The site on this target, an SDR family NAD(P)-dependent oxidoreductase from Shewanella, posed a mixed chemical problem. It combined a polar N-terminal segment with a helical surface where small hydrophobic side chains lay among glutamines and charged residues. An antibody Fv had to cover the nonpolar patches while supplying hydrogen bonds to polar groups it removed from water.

Target sequence: MTHTNISTSQHKVAIVTGASRGIGAATAKLLGAQGYSVCVNYHKQLQAAEQVVNDIKSAGGQAIAIQADVSKEVDVVRLFAETAQQLGVVTHLVNNVGVLFTQSKLVDMSLARFNRVMNTNASSCFLCCREAIKTMQAGSAIVNVSSAASRSGAPNEYIPVQLQSAGFRAA

Starting Fv: VH: EVQLQQSGPELVKPGASVKISCKASGYTFTFFGYNWMKQSPEKSLEWIGEINAKNGATTDNQKFKAKATLTVDKSSSTAYMQLKSLTSEDSAVYYCAREGLNYWGQGTSVTVSS VL: DIVLTQSPASLAVSLGQRATISCRASESLLYRGYDRLQWYQQKPGQPPKVLIYAGQFLQSGVPARFSGSGSGTDFSLNIHPVEEDDIAMYFCQQLKSFPLTFGGGTKLEIK

This is the structural model for those sequences.
Amino acid sequence: MTHTNISTSQHKVAIVTGASRGIGAATAKLLGAQGYSVCVNYHKQLQAAEQVVNDIKSAGGQAIAIQADVSKEVDVVRLFAETAQQLGVVTHLVNNVGVLFTQSKLVDMSLARFNRVMNTNASSCFLCCREAIKTMQAGSAIVNVSSAASRSGAPNEYIPVQLQSAGFRAA
Amino acid sequence: EVQLQQSGPELVKPGASVKISCKASGYTFTFFGYNWMKQSPEKSLEWIGEINAKNGATTDNQKFKAKATLTVDKSSSTAYMQLKSLTSEDSAVYYCAREGLNYWGQGTSVTVSS
Amino acid sequence: DIVLTQSPASLAVSLGQRATISCRASESLLYRGYDRLQWYQQKPGQPPKVLIYAGQFLQSGVPARFSGSGSGTDFSLNIHPVEEDDIAMYFCQQLKSFPLTFGGGTKLEIK
Repeated sequence: MTHTNISTSQHKVAIVTGASRGIGAATAKLLGAQGYSVCVNYHKQLQAAEQVVNDIKSAGGQAIAIQADVSKEVDVVRLFAETAQQLGVVTHLVNNVGVLFTQSKLVDMSLARFNRVMNTNASSCFLCCREAIKTMQAGSAIVNVSSAASRSGAPNEYIPVQLQSAGFRAA
Repeated sequence: EVQLQQSGPELVKPGASVKISCKASGYTFTFFGYNWMKQSPEKSLEWIGEINAKNGATTDNQKFKAKATLTVDKSSSTAYMQLKSLTSEDSAVYYCAREGLNYWGQGTSVTVSS
Repeated sequence: DIVLTQSPASLAVSLGQRATISCRASESLLYRGYDRLQWYQQKPGQPPKVLIYAGQFLQSGVPARFSGSGSGTDFSLNIHPVEEDDIAMYFCQQLKSFPLTFGGGTKLEIK
């Protein structure tokens, strides 16, 4: 083990991707209420992400907001490094970055645009899982929030691939 | 806001002991370990050791094992370092820092006068 | 113990020019994709302040004229353009293994 694993990091630190709104924001707030230190990742919605952080802090929790485009490798590496710097070693990842399709958006979407969306979602999930696994130990977990769009009529050939923690679960 | 507030300057005689405090605020004290560093005017920073605030376990630099004792008080969110059998070689500024060494106390000057 | 060798020990640079400070580690600081090296600035009477973490990432609130580069055993801190506010001591420090160790420091002055 290394000194980034200085053995005093016994608390839970979670990154929630795409956490400025919707399911991600709700998940971040629940984790904060359960005693996790929470990184609220956002891409463009700074004010919304800061509101989630403030809600967590007002409830007695600990949180920060970090801007990162999780489809970009450099951003993901920085997201994890900065979270560890500010909150401690990352123990939990909630992959929530997925494009949700409404039925109206789907009927208006070209196959080319759909493919870009699916590739972005898969890359984001892979990059974040890869970084999270580097620090995982007993009691660590990855939770993937599946895209409802893959069940609502998206072309079958582009179903997102989920990664889950294997052998890292503890009581 | 994360803050580490150290106790004030100490002027002591050789052979005495001193106990330096480091009070944490702005976060949950037991989430992190606490490191102590020595800085003399003509030497680089030297790491003394780290203490786990939750269970009190320490990792000590062998160089300082006989000199320094690290403790914590969870109820006051305070880490302590006791330096014993002081000599002029112990005159320095001592810092506490939170695990990851990104938040530091303001330093405590210890002067051992002969 | 990991030895960090900083050079130079003292550096005088004209305002607006580039200052480069080197840190060499006695073994690789790379572990699981991250270099376990930090750079600090220390002004008189103040504690060290983190400038760069994980070898290359700029700490929040630190001006972009500071940058870190290198990996493994060889690291550099660059300051460009140098400003009067940059007069300070600079240290590298490793977070890979206990005991934690620091470089000997570099004093930056304006010429």

All structures were predicted and all binding outcomes inferred from them, with nothing measured. Numbering runs sequentially along each chain. Antibody residues are marked heavy or light, and unmarked residues belong to the target. Each mutant was made from, and compared with, the best design up to that point, called the reference.

## Heavy E99R and G100R

With heavy E99R and G100R, both in CDR-H3, predicted affinity rose sharply. Heavy E99 had hydrogen-bonded to S9, whereas the arginine bonded to Q10. Heavy G100 had made no lasting contact, but its replacement lay against I6, A84 and Q85 and bonded to the backbones of I6 and A84. Arginine's long, partly aliphatic side chain ends in hydrogen-bond donors, which plausibly let it bridge the N-terminal segment and the helix. The pose shifted, and heavy T30, N52 and K54 also gained bonds to Q10, so neither replacement could take sole credit. This mutant became the reference.

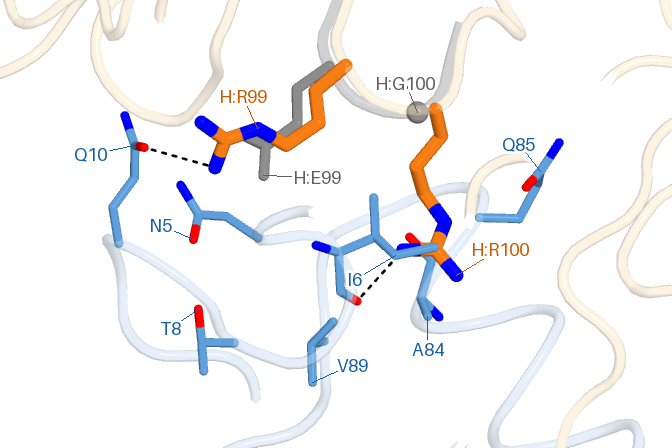
Heavy E99R and G100R near I6, Q10, A84 and Q85, with old side chains gray, new ones orange and target residues blue. The close-ups each come from a single predicted structure, whose polar contacts are dashed; a bond that most other predictions lack is treated as absent in the text.

## Light Y31L and Y34L

Light Y31L and Y34L, in CDR-L1, left predicted affinity about level. Leucine preserved the contact of light Y31 with H3. At light 34 it still touched A81 but gave up tyrosine's contact with V77 and hydrogen bond to E131, suggesting that these mattered little. The reference was kept.

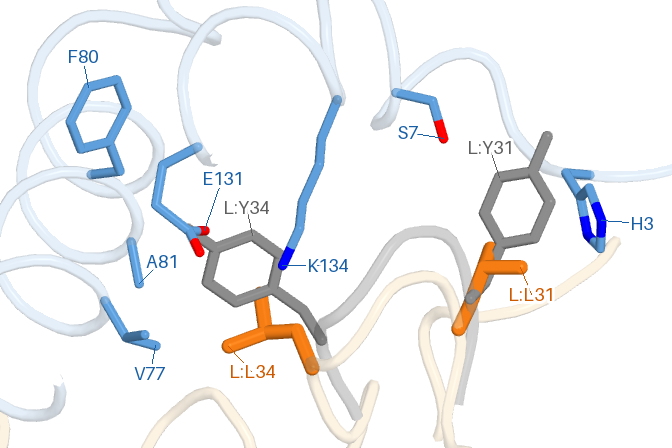
Light Y31L and Y34L with H3, V77, A81 and E131.

## Heavy R100F and light R32S

The mutant carrying heavy R100F and light R32S was about as likely to bind as the reference, by the model, and was not adopted. Phenylalanine lost arginine's backbone bonds but covered A84, Q85 and V89, so nonpolar packing may have compensated. In CDR-L1, light S32 still bonded to K134, using its own backbone.

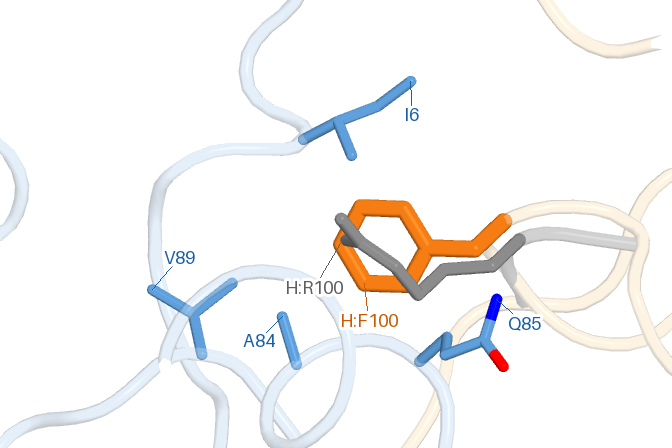
Heavy R100F with I6, A84, Q85 and V89.

## Heavy G33F and R98K

Heavy G33F in CDR-H1 and R98K in CDR-H3 were together expected to hurt. Phenylalanine rested against Q10, which glycine had only grazed, but lysine lost the arginine's hydrogen bond to the Q86 backbone. Lysine keeps the charge with a shorter reach and fewer donors, a possible reason for the decline. Heavy F32 also lost contact with L87.

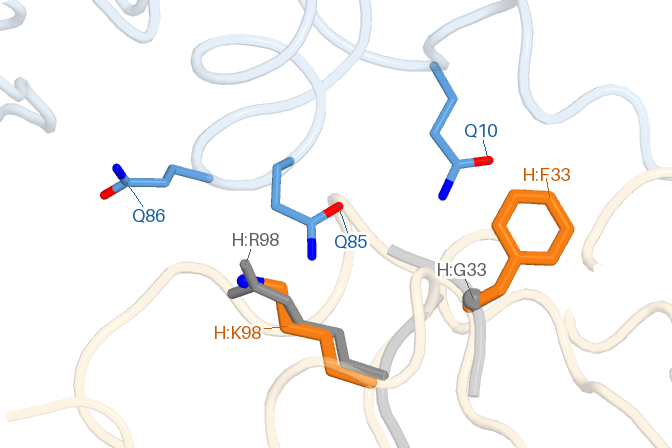
Heavy G33F and R98K with Q10, Q85 and Q86.

## Heavy R98F and light Y31E

Combining heavy R98F with light Y31E made binding far less likely, by the model. The Fv could not be placed reliably, so the new contacts were unknown. Phenylalanine's side chain could not have supplied the bond to the Q86 backbone, and glutamate put a charge where a ring had met H3. Either might have been responsible.

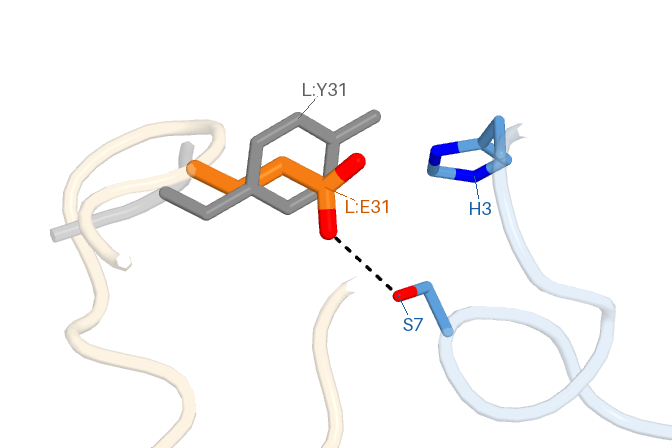
Light Y31E with H3 and S7.

## Light Y53R and F98Q

Predicted affinity fell steeply with light Y53R in the framework and light F98Q in CDR-L3. The tyrosine had covered A81, E82 and Q85, while light F98 had touched T4 and shared a backbone bond with T2. The Fv adopted another pose, with the arginine bonded to the backbones of A33 and A59 and the glutamine making no lasting contact. Removing two aromatic faces probably undermined the original arrangement.

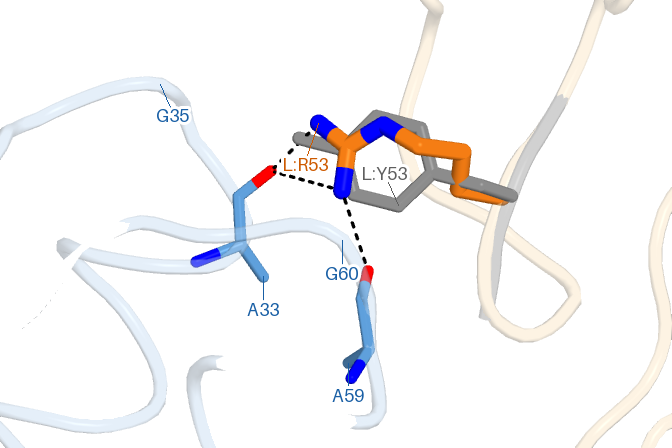
Light Y53R with A33, G35, A59 and G60, the old binder laid onto the new pose.

## Heavy Y27M and light R36K

Heavy Y27M in CDR-H1 and light R36K in CDR-L1 made little difference to predicted affinity, and the reference stood. Both residues at heavy 27 only brushed Q62. Light R36 had touched I6 and bonded to S7, whereas lysine merely grazed S7, so this arginine's contacts appeared dispensable.

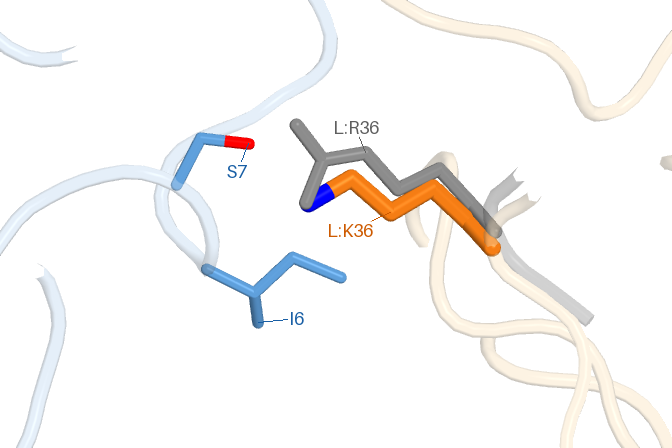
Light R36K with I6 and S7.

## Light Y34Q and L100I

The mutant with light Y34Q and, in CDR-L3, light L100I was predicted to bind more tightly and became the reference. Glutamine gave up the contacts with V77 and E131 and only skimmed A81. Isoleucine settled against T4, which leucine had hardly reached, while light K96 gained a backbone bond to H3 and light F98 a contact with N5. A closer fit between CDR-L3 and the N-terminal segment was a plausible explanation, although the two replacements were not tested separately.

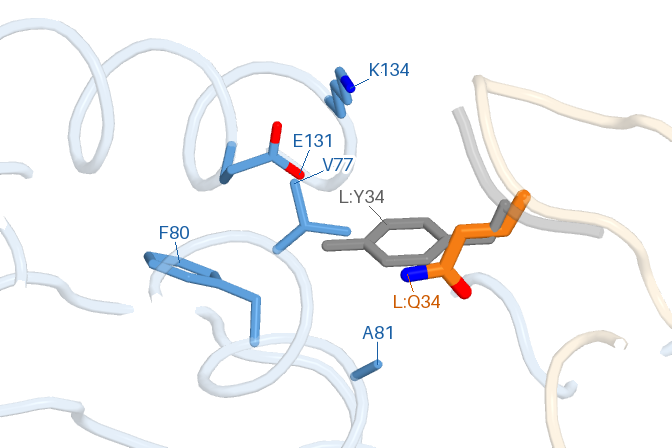
Light Y34Q with V77, A81 and E131.

## Light Y31L and S97T

Light Y31L, now paired with light S97T in CDR-L3, was expected to reduce affinity. This time leucine lost the contact with H3. Serine had lain loosely along M1 to T4, whereas threonine only brushed I6, and the bonds from heavy E50 to N5 and heavy R99 to Q10 disappeared. Because light Y31L had been tolerated earlier, the branched threonine or the changed reference may have accounted for the difference.

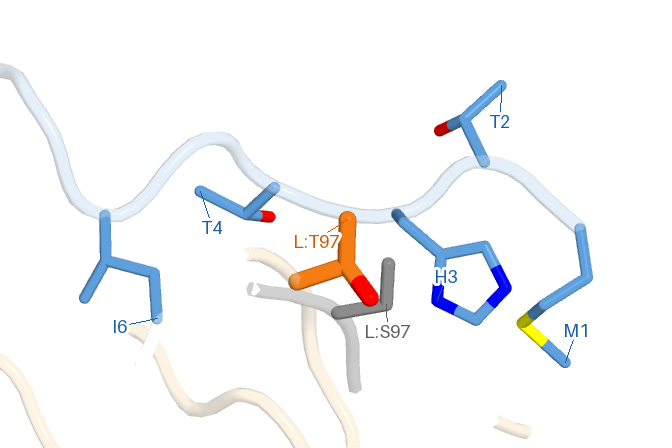
Light S97T with M1, T2, H3, T4 and I6.

## Heavy G33A and R98K

Heavy G33A with R98K produced a large fall in predicted affinity. Alanine, like glycine, scarcely met Q10, and lysine again failed to bond to the Q86 backbone. Bonds from heavy E50 to N5 and light K96 to H3 were also lost. The recurrence pointed toward a need for arginine at heavy 98, though both lysine mutants had also replaced heavy G33, which might itself have been needed.

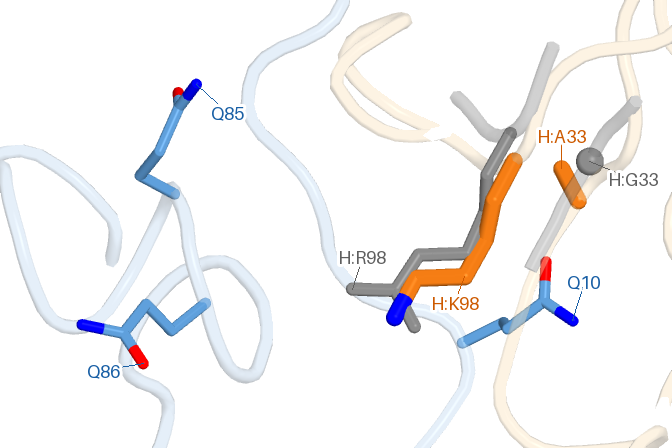
Heavy G33A and R98K with Q10, Q85 and Q86.

## Heavy T30A and T59I

With heavy T30A in CDR-H1 and T59I in CDR-H2, the Fv was predicted to bind more weakly. Alanine retained the backbone bond to Q10, and isoleucine gained contact with T4 where threonine had only grazed N5. Elsewhere, heavy R100 lost its packing against I6 and its bond to A84, and light L95 its bond to T4. The added nonpolar contact may have come at the expense of these neighboring interactions.

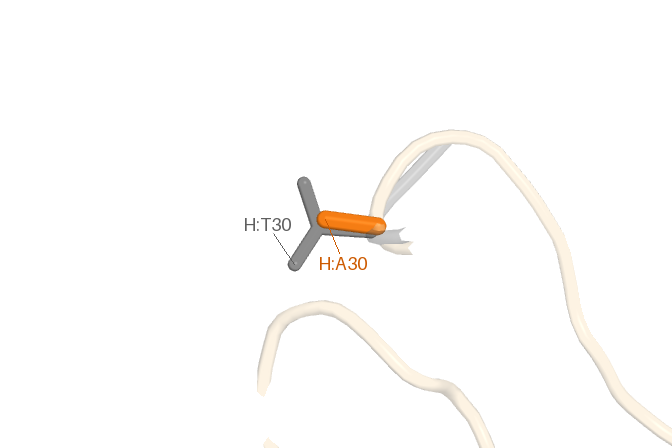
Heavy T30A, with no target residue close enough to be drawn.

## Light E27M and F57W

No clear change in predicted affinity followed light E27M in CDR-L1 and F57W in CDR-L2, and neither was retained. Methionine made fuller contact with M1 than glutamate had. Tryptophan kept phenylalanine's contacts with V77 and R78 and exchanged A81 for V74, while light I100 lost T4. This helical patch seemed to accept either ring.

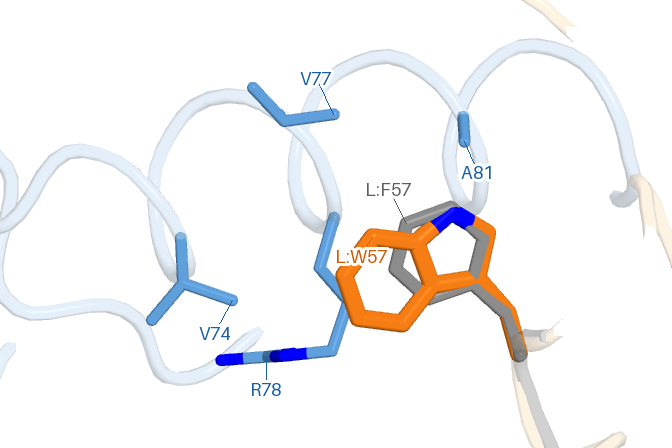
Light F57W with V74, V77, R78 and A81.

## Heavy T28N and R100Q

Heavy T28N, in CDR-H1, and heavy R100Q were expected to hurt as a pair. Asparagine lost threonine's hydrogen bond to Q62. Glutamine touched only Q85, giving up both backbone bonds and the packing against I6 and A84. It offered neither arginine's reach nor the broad face of the tolerated phenylalanine, which may explain the decline.

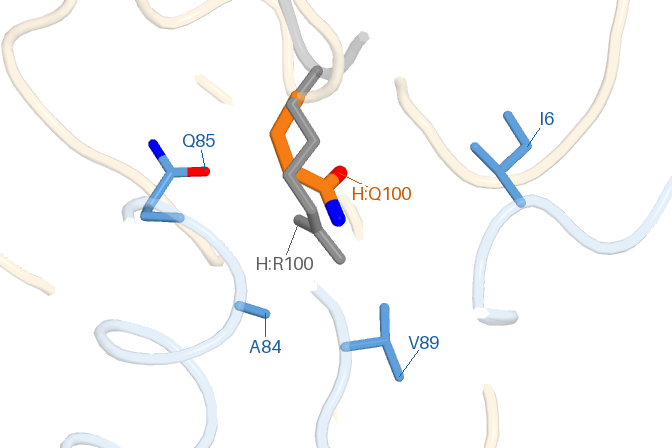
Heavy R100Q with I6, A84, Q85 and V89.

## Heavy T30Q and light F57E

Binding became much less likely, by the model, with heavy T30Q and light F57E. No dependable pose emerged. Heavy T30 had bonded to Q10 through its backbone, which glutamine could in principle also do. Glutamate, however, replaced the ring covering V77, R78 and A81 with a carboxylate that would be costly to bury, making it the likelier cause, though an unproven one.

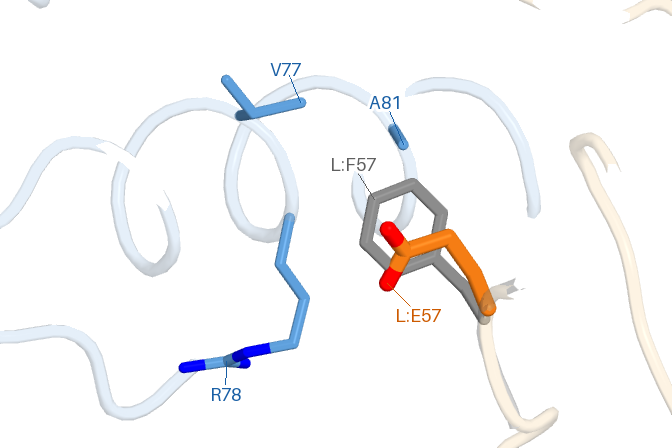
Light F57E with V77, R78 and A81, the mutant laid onto the earlier design's pose.

## Heavy T28H and R100Y

Predicted affinity held roughly steady with heavy T28H and R100Y, leaving the reference in place. Histidine lost the bond to Q62, but tyrosine reproduced arginine's packing against I6, A84 and Q85 and bonded to the I6 backbone. Since the Q62 bond was expendable here, the earlier decline with heavy T28N and R100Q more probably arose from the glutamine.

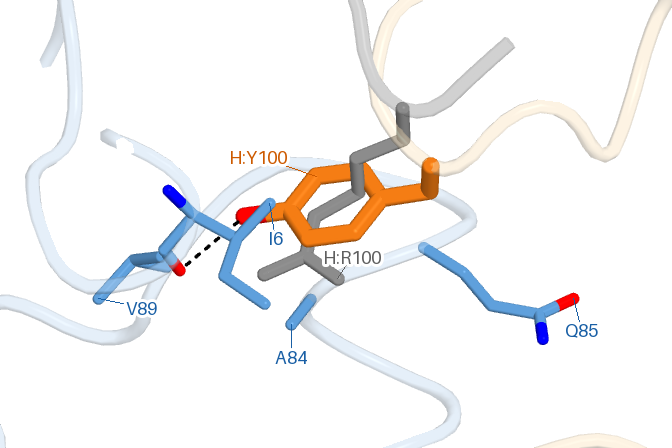
Heavy R100Y with I6, A84, Q85 and V89.

## Heavy F31I and light Y53F

Heavy F31I in CDR-H1, together with light Y53F, was expected to reduce affinity. Light F53 kept tyrosine's contacts with A81, E82 and Q85. Isoleucine retained H11 but lost Q62, and the adjacent heavy F32 lost its contact with H11 and its backbone bond to Q10. The losses thus centered on CDR-H1, although a role for the missing tyrosine hydroxyl could not be excluded.

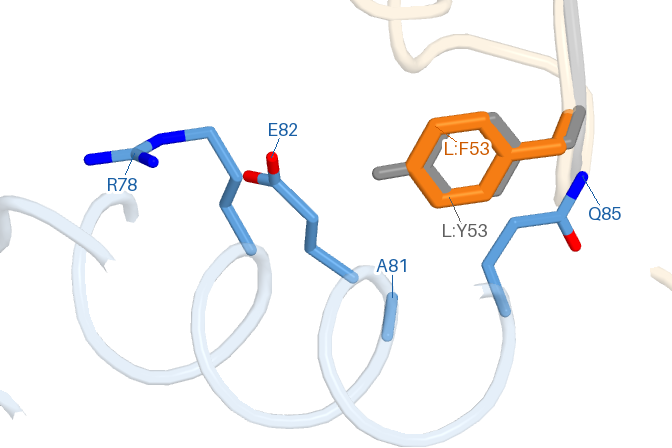
Light Y53F with R78, A81, E82 and Q85.

## Heavy N102H and light Y31V

The mutant with heavy N102H in CDR-H3 and light Y31V was predicted to bind far more weakly. Asparagine had bonded to the Q85 backbone, whereas histidine bonded to its side chain. Valine, perhaps too short, lost tyrosine's contact with H3, and the bonds from heavy E50 to N5 and heavy R99 to Q10 also vanished. Both the helix and the N-terminal segment were affected, so the cause could not be assigned to one replacement.

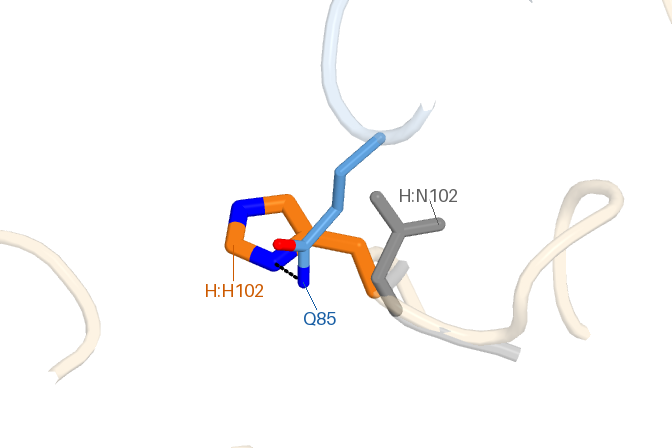
Heavy N102H with Q85.

## What the predictions favored

The best design carried heavy E99R and G100R with light Y34Q and L100I. Its interface was confidently modelled, and it was predicted to bind far more tightly than the starting Fv.

Final Fv: VH: EVQLQQSGPELVKPGASVKISCKASGYTFTFFGYNWMKQSPEKSLEWIGEINAKNGATTDNQKFKAKATLTVDKSSSTAYMQLKSLTSEDSAVYYCARRRLNYWGQGTSVTVSS VL: DIVLTQSPASLAVSLGQRATISCRASESLLYRGQDRLQWYQQKPGQPPKVLIYAGQFLQSGVPARFSGSGSGTDFSLNIHPVEEDDIAMYFCQQLKSFPITFGGGTKLEIK

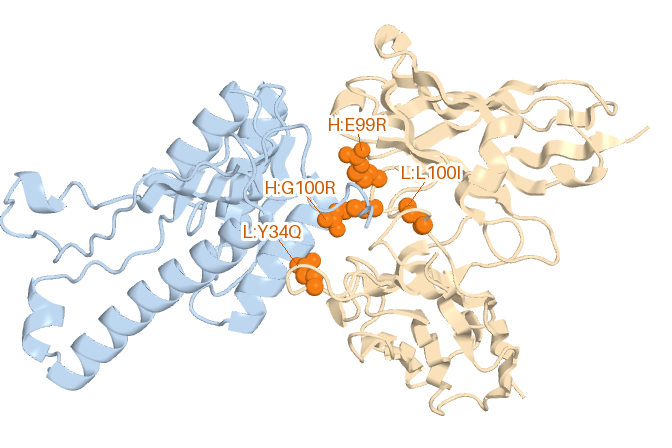
The final complex, with the target pale blue, the binder pale orange and side chains that differ from the start as orange spheres.

The predictions favored a binder that held the N-terminal segment and the helix together, although paired replacements left individual contributions uncertain. Heavy 100 bridged the two and suited a long or broad side chain, namely arginine, tyrosine or phenylalanine. Heavy R98 and N102 supplied donors to the backbones of Q86 and Q85, while heavy R99 joined a cluster of hydrogen bonds around Q10. Aromatic rings were favored at light 53 and 57 over the helix and at heavy 31 against H11 and Q62. Light Y31, F98 and I100 provided packing along T2 to N5.

Light 34 did not need its ring, and heavy 27 and 28 and light 32 and 36 tolerated some change. The predictions argued against putting charges in place of the contacting aromatic rings, shortening heavy 100 to glutamine or light 31 to valine, and disturbing the backbone bonds made by heavy 98 and 102.